# Reshaping a minibinder for an acyl carrier protein

The target, an acyl carrier protein from an unclassified Paenibacillus: MDHNKIDSVLKPILLEVMREGTNIDEIREDTDLINDLALDSILIVNLFAELEEEFRISIRAKDLEQPILKEYRYLKQFVMEKISDDDGMAD

The starting design, a 64-residue minibinder: PSRIERLLELEIMLIKFMLKNKNVEEAERHYNAVKRIAKEMGLEEELKEFEKEAEEAFEEARKQ

Here is the predicted structure of the unmutated complex.
Amino acid sequence: MDHNKIDSVLKPILLEVMREGTNIDEIREDTDLINDLALDSILIVNLFAELEEEFRISIRAKDLEQPILKEYRYLKQFVMEKISDDDGMAD
Amino acid sequence: PSRIERLLELEIMLIKFMLKNKNVEEAERHYNAVKRIAKEMGLEEELKEFEKEAEEAFEEARKQ
Repeated sequence: MDHNKIDSVLKPILLEVMREGTNIDEIREDTDLINDLALDSILIVNLFAELEEEFRISIRAKDLEQPILKEYRYLKQFVMEKISDDDGMAD
Repeated sequence: PSRIERLLELEIMLIKFMLKNKNVEEAERHYNAVKRIAKEMGLEEELKEFEKEAEEAFEEARKQ
């Protein structure tokens, strides 16, 4: 999945998880998902579940050791790496 | 697993991560929030296993 196509899937998922009407234009490469978008722990779990279902990936405890919510580009890179990892055991 | 079952698994994962990082108060607030939301959704049966796993994680963290 190329870079532009992943934005077209990932950004709507983020917007759907957020309770407020956040504009898609507020999600930039360096957007801090926790502080800029006010993503709390309940919304984080909802986001993870949506990502697992959409991309058929599995989020593990060790993945949380990386700052994947610190910036949008880190979350995007994480999803792309998980897709290409093709674990096969995840779902 | 069903979406509800997977969501509760992810909740346990996040609680354990918070406890590993010594964020005990945050883990407790999250745990209580999950229980409240699940009860509002009528998920009392699913909560039983979640509560058992979460309480074990809190007990284990107190030993560390």

The site ran along a target helix bearing Ser41, the nonpolar Ile42, Val45, Phe48 and Ala49, and the acidic Glu50, Glu52 and Glu53. It continued through a loop around Ile59 to Ala61, Leu64 and Glu65. The binder covered it mainly with its first helix, helped by its second.

All structures and binding effects here were predicted by a model, and experiments might tell a different story. Each candidate was made from, and compared with, the best design so far, called the template.

## A33E

Ala33, on the binder's second helix, only grazed target Ile42. With glutamate there, predicted affinity was essentially unchanged, and the template stayed. The longer side chain rested against Ile42, but placing a charge beside a nonpolar residue may have offset the added contact.

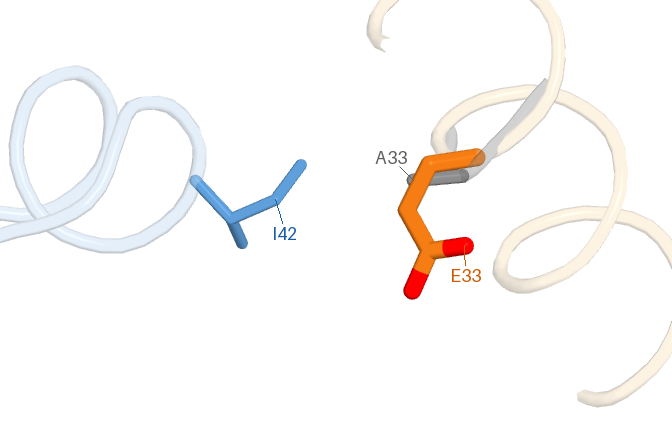
A33E beside target Ile42, with the old side chain in gray, the new one in orange and the target in blue. Each close-up shows one of several predicted models, with close polar atoms joined by dashes; the description keeps to bonds found in a majority of the models.

## E11H/K63R

Binder Glu11 lay against target Val45 from the first helix, while Lys63, on the third, had no lasting contact. The candidate was predicted to bind much more tightly and became the template.

His11 still met Val45, and Arg63 stayed out of the interface. Elsewhere, binder Glu26 gained a hydrogen bond to target Ser41, binder Leu14 lost touch with that serine, and binder Arg29 formed a salt bridge with target Asp40. Removing a charge beside a valine plausibly helped, though neither substitution was tested alone.

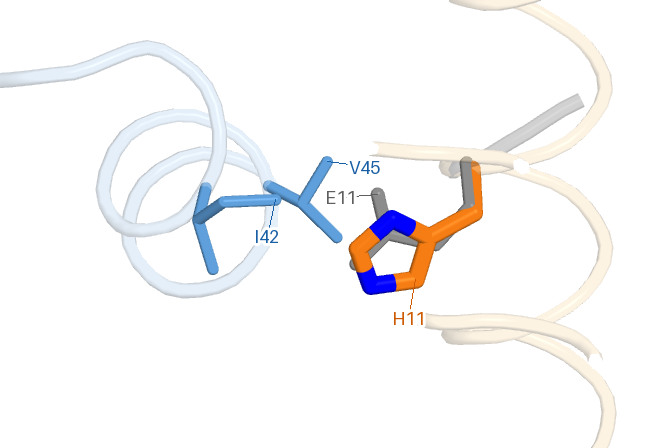
E11H with target Ile42 and Val45.

## R6K/L10V

On the binder's first helix, Arg6 formed a salt bridge with target Glu52 and a hydrogen bond to the backbone of target Ile59. Binder Leu10 covered target Val45, Phe48 and Ala49. Predicted affinity was far lower, and the pair was dropped.

No reliable binding arrangement emerged. Lysine keeps arginine's charge but lacks its broad hydrogen-bonding group, and valine has less reach than leucine, so either conservative-looking change could have been responsible.

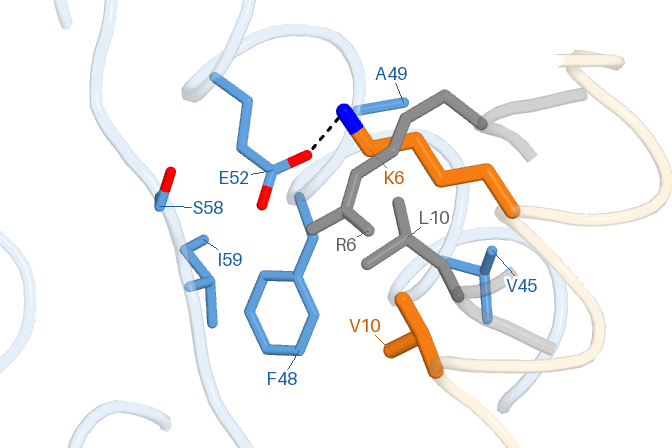
R6K/L10V with target Val45, Phe48, Ala49, Glu52, Ser58 and Ile59.

## M18H

Met18, late in the binder's first helix, brushed target Ser41. The histidine version was predicted to bind more tightly and was carried forward. His18 hydrogen-bonded to Ser41, while binder Glu26 gave up its bond there. A polar ring probably suited the serine hydroxyl better than methionine had.

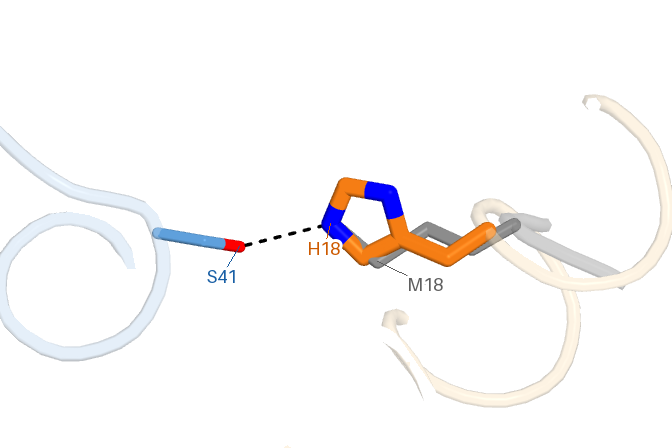
M18H next to target Ser41.

## E5A

Binder Glu5 sat on the first helix without a regular partner on the target. Trimming it to alanine left predicted affinity about level, so the template was retained. Ala5 found no partner either, which likely explained the indifference.

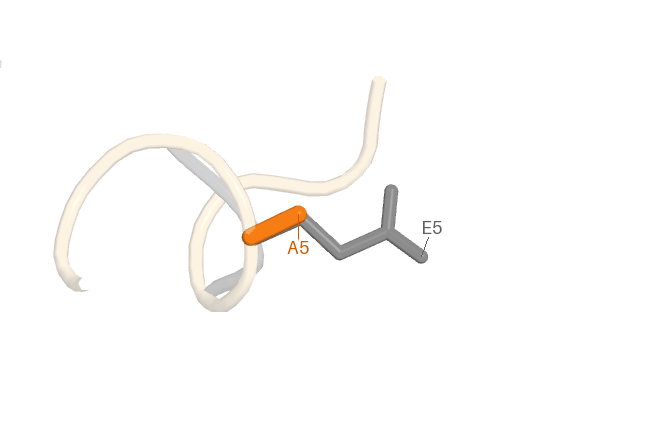
E5A, with no target residue near enough to show.

## L7D/F17I

In the binder's first helix, Leu7 skimmed target Val45, Asn46 and Ala49, and Phe17 leaned on target Leu64. This candidate was predicted to bind more weakly and was set aside.

The binder shifted. Its Ile17 reached target Ile44, Phe48, Leu64 and Leu69, and its Glu9 engaged target Arg60 and Ala61. However, Asp7 made no lasting contact, and binder Arg3 lost its salt bridges to target Glu50 and Glu53. Those losses may have outweighed the new packing.

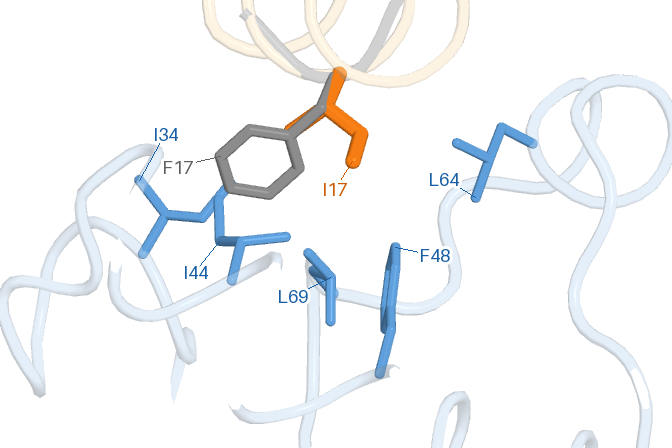
F17I with target Ile34, Ile44, Phe48, Leu64 and Leu69, the old binder overlaid on the new pose.

## L14S/E26R

Binder Leu14 pressed on target Val45 from the first helix, and binder Glu26, on the second, now only flanked target Ser41. Replacing both gave a much lower predicted affinity, and the template stood.

The candidate could not be placed on the target with confidence. Serine would have removed nonpolar cover from Val45, although the charge reversal at position 26 could also have contributed.

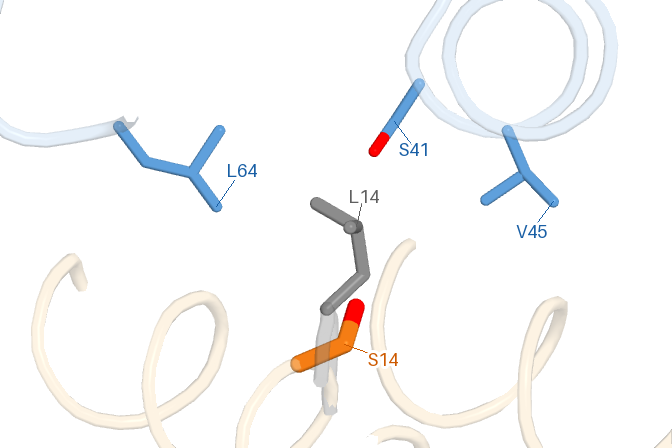
L14S overlaid on the earlier design's pose, with target Ser41, Val45 and Leu64.

## L7A

Here binder Leu7, with its glancing contacts to target Val45, Asn46 and Ala49, was changed alone. The result was predicted to bind far more weakly and was discarded.

Ala7 just reached Val45. Further away, binder Leu14 came off that valine, binder His18 lost its bond to target Ser41 as binder Glu26 regained one, and binder Arg29 parted from target Asp40. Leucine's bulk may have helped seat the whole helix despite its light contacts.

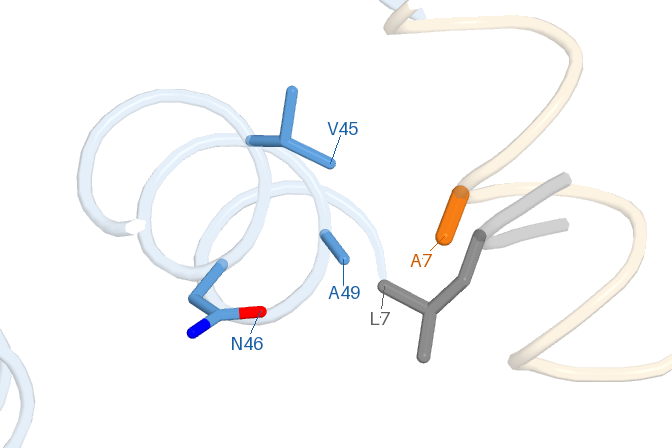
L7A with target Val45, Asn46 and Ala49.

## H11Y

Binder His11 rested on target Val45. With tyrosine in its place, predicted affinity was sharply lower, so histidine stayed. There was no dependable complex to inspect, but the larger ring may not have fitted the space beside the target helix.

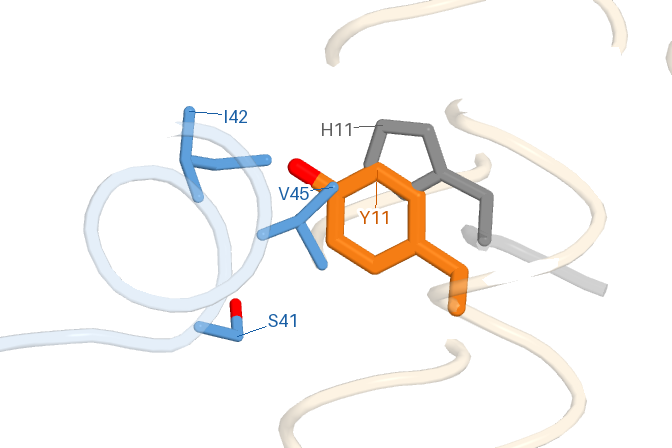
H11Y with target Ser41, Ile42 and Val45.

## L7G/M13S

Binder Leu7 lay at the fringe of target Val45, Asn46 and Ala49, while binder Met13 stretched across target Arg60, Ala61 and Leu64. The candidate was predicted to bind much more weakly and went no further.

Its position on the target was uncertain. Both substitutions removed nonpolar bulk, and glycine also tends to destabilize helices, so the damage could have come from either site.

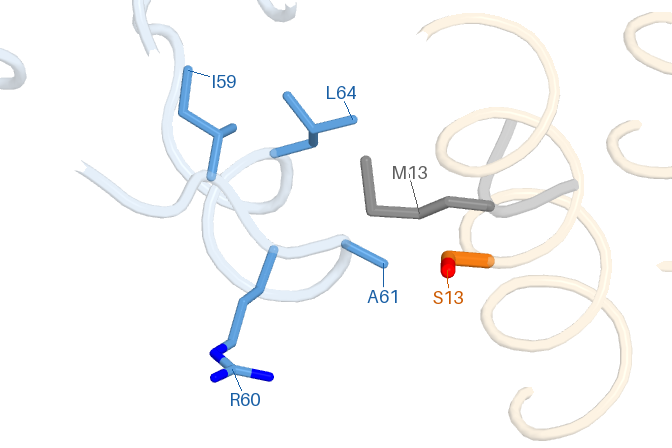
M13S with target Ile59, Arg60, Ala61 and Leu64.

## L8F/L14V

Leu8, on the binder's first helix, had no persistent target contact, and binder Leu14 sat against target Val45. Predicted affinity was higher, making this the new template.

Phe8 remained outside the interface, and Val14 kept the Val45 contact. Binder Leu10 traded target Val45 for Glu52, binder Met13 added target Ile59, and binder Ala33 settled on target Ile42. Meanwhile, binder Arg3 left target Ala49 and binder Arg29 lost its salt bridge. A smaller, still nonpolar residue at 14 may have allowed a snugger fit, but a role for Phe8 could not be excluded.

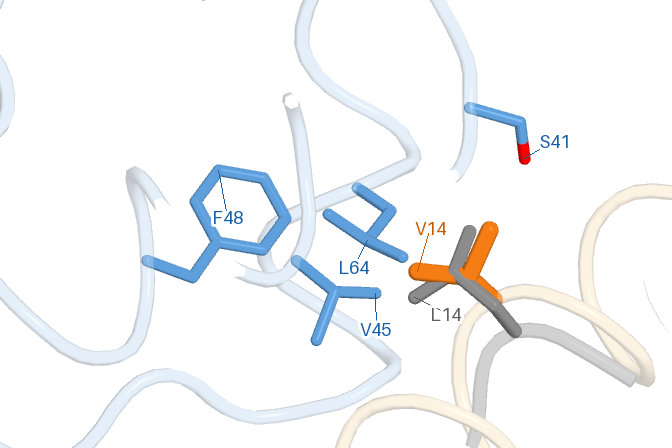
L14V with target Ser41, Val45, Phe48 and Leu64.

## L10F/K20E

Binder Leu10 nestled against target Phe48, Ala49 and Glu52, and binder Lys20, near the end of the first helix, paired with target Glu65. The candidate's predicted affinity was far lower, and neither substitution was kept.

Phe10 additionally reached target Val45 and Ile59, but Glu20 had no partner. Binder Met13 lost Ile59, and binder His30 lost its hydrogen bond to target Ser41. Repulsion from Glu65 was one likely cause, and crowding by the ring another.

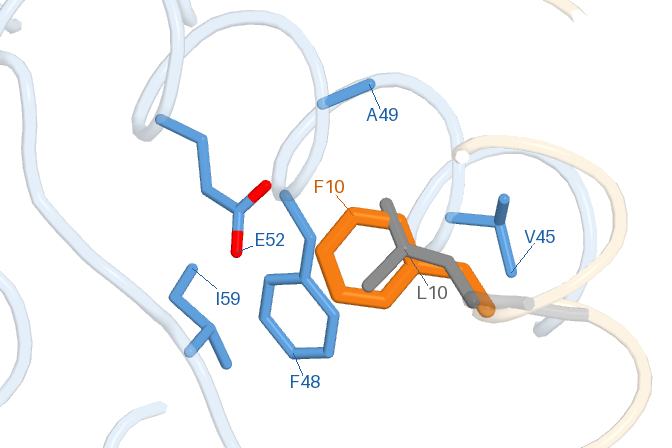
L10F with target Val45, Phe48, Ala49, Glu52 and Ile59.

## R6H/L7Y

Binder Arg6 held target Glu52 and the Ile59 backbone, while binder Leu7 lightly met target Val45 and Ala49. This pair was predicted to bind more weakly, leaving the template in place.

His6 lay against Glu52 and hydrogen-bonded to it, but the salt bridge and backbone bond were gone. Tyr7 covered Val45 and hydrogen-bonded to target Asn46, and binder Met13 reached target Phe48. These gains perhaps could not replace the arginine's interactions.

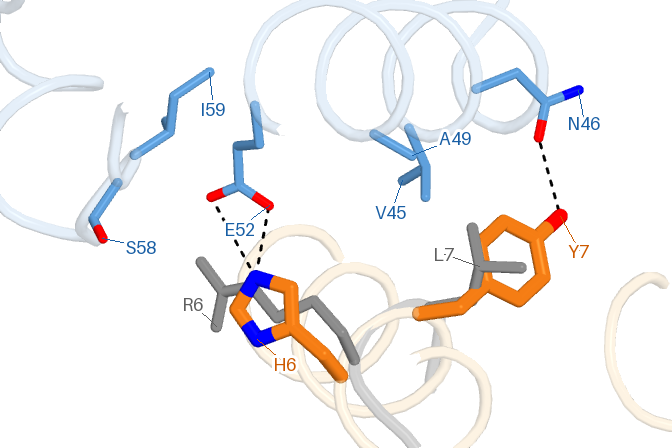
R6H/L7Y with target Val45, Asn46, Ala49, Glu52, Ser58 and Ile59.

## R3M/H30F

Arg3, early in the binder's first helix, formed salt bridges with target Glu50 and Glu53. His30, on its second, touched target Ile42 and hydrogen-bonded to target Ser41. Making both nonpolar left predicted affinity much lower, and the candidate was rejected.

Met3 had no stable contact, and Phe30 kept the packing without the hydrogen bond. Among other changes, binder Lys20 separated from target Glu65. The lost polar interactions probably mattered, though their shares could not be separated.

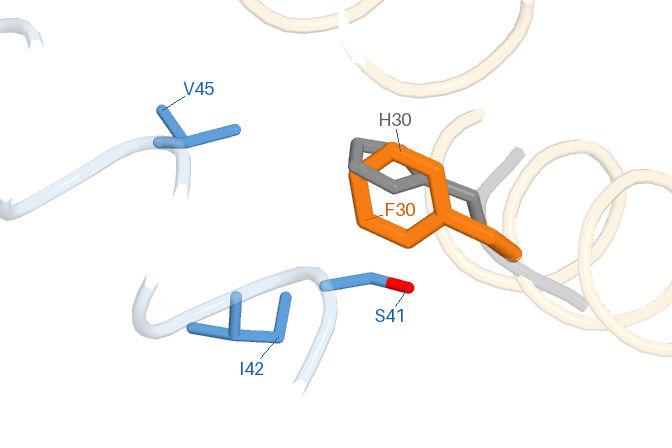
H30F with target Ser41, Ile42 and Val45.

## R6E

This substitution reversed the charge of binder Arg6, the partner of target Glu52 and the Ile59 backbone. The candidate was predicted to bind far more weakly, so arginine remained.

No convincing bound arrangement was found. Glutamate would be expected to repel Glu52, and its charged side chain cannot donate a hydrogen bond to a backbone carbonyl.

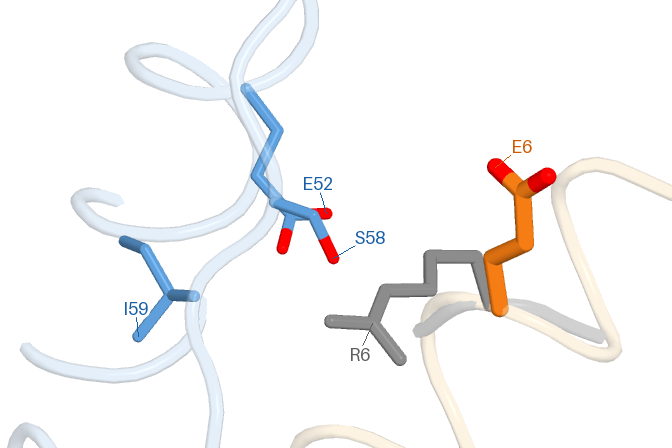
R6E overlaid on the earlier design's pose, with target Glu52, Ser58 and Ile59.

## I15V/K35R

Neither Ile15, on the binder's first helix, nor Lys35, on its second, consistently touched the target. Predicted affinity came out lower, and the template was unchanged.

The new residues also stayed clear of the target, while binder Leu10 regained target Val45. The contacts did not explain the result.

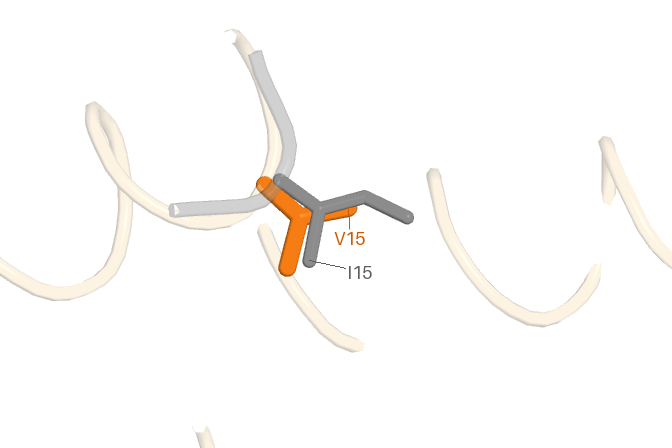
I15V, with no target residue close enough to appear.

## K20F

Binder Lys20, the salt-bridge partner of target Glu65, was now replaced alone. The phenylalanine version was predicted to bind much more weakly and was not adopted.

Phe20 found no lasting contact, although binder Leu10 again picked up target Val45. Together with the earlier glutamate variant, this suggested that position 20 needed its positive charge.

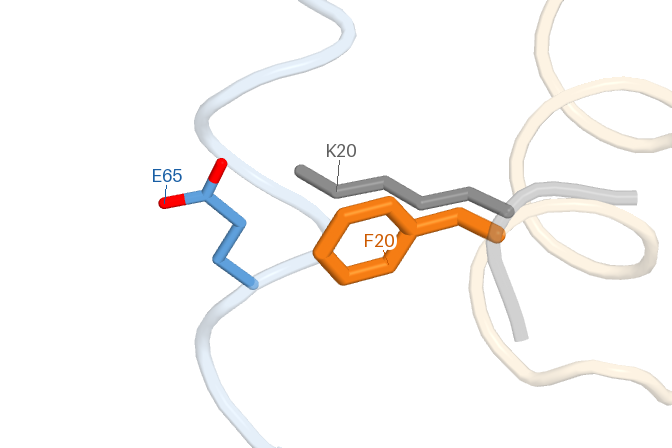
K20F near target Glu65.

## H30Q/A33V

On the binder's second helix, His30 hydrogen-bonded to target Ser41, and both it and Ala33 lay against target Ile42. Predicted affinity hardly moved, and the template was kept.

Gln30 touched Ser41 without the hydrogen bond, and Val33 stayed on Ile42. Binder Glu26 bonded to the serine, binder His11 reached Ile42, and binder Leu10 met target Val45, so neighbors may have compensated for the histidine.

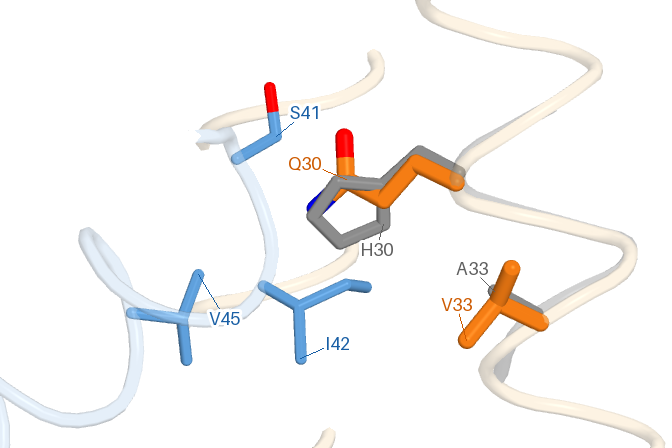
H30Q/A33V with target Ser41, Ile42 and Val45.

## The final design and what this target wants

The best design carried L8F/E11H/L14V/M18H/K63R. It was predicted to bind much more tightly than the start, with a confidently modelled interface.

Its sequence: PSRIERLFELHIMVIKFHLKNKNVEEAERHYNAVKRIAKEMGLEEELKEFEKEAEEAFEEARRQ

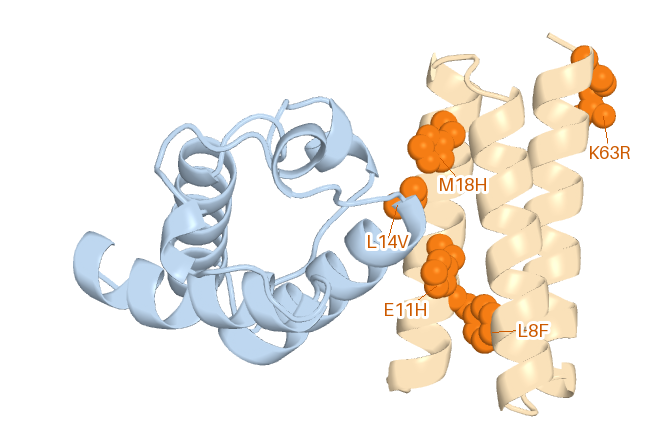
The whole final complex, with the target in pale blue, the binder in pale orange and side chains changed from the start as orange spheres.

The predictions favored a helix with a nonpolar center and positive charges toward both ends. Binder Arg3 faced target Glu50 and Glu53, binder Arg6 held target Glu52 and the Ile59 backbone, and binder Lys20 met target Glu65. Single substitutions supported this most directly at positions 6 and 20.

Between them, the binder's Leu10, Met13, Val14 and Phe17 covered the target surface from Val45 and Phe48 to Leu64, with binder Leu7 as an important support at the edge. Beside target Val45, the preferred residue at binder position 11 was histidine. Target Ser41 favored a hydrogen-bonding partner at binder position 18, while the binder's positions 30 and 33 tolerated some change.

The predictions argued against removing or reversing those positive charges, shrinking position 7, and putting tyrosine at 11. Candidates with serine at 13 or 14, or with valine or phenylalanine at 10, also fared poorly, though each carried a second substitution. Extra contacts alone did not ensure higher predicted affinity, especially when they came with the loss of a salt bridge to the target's glutamates.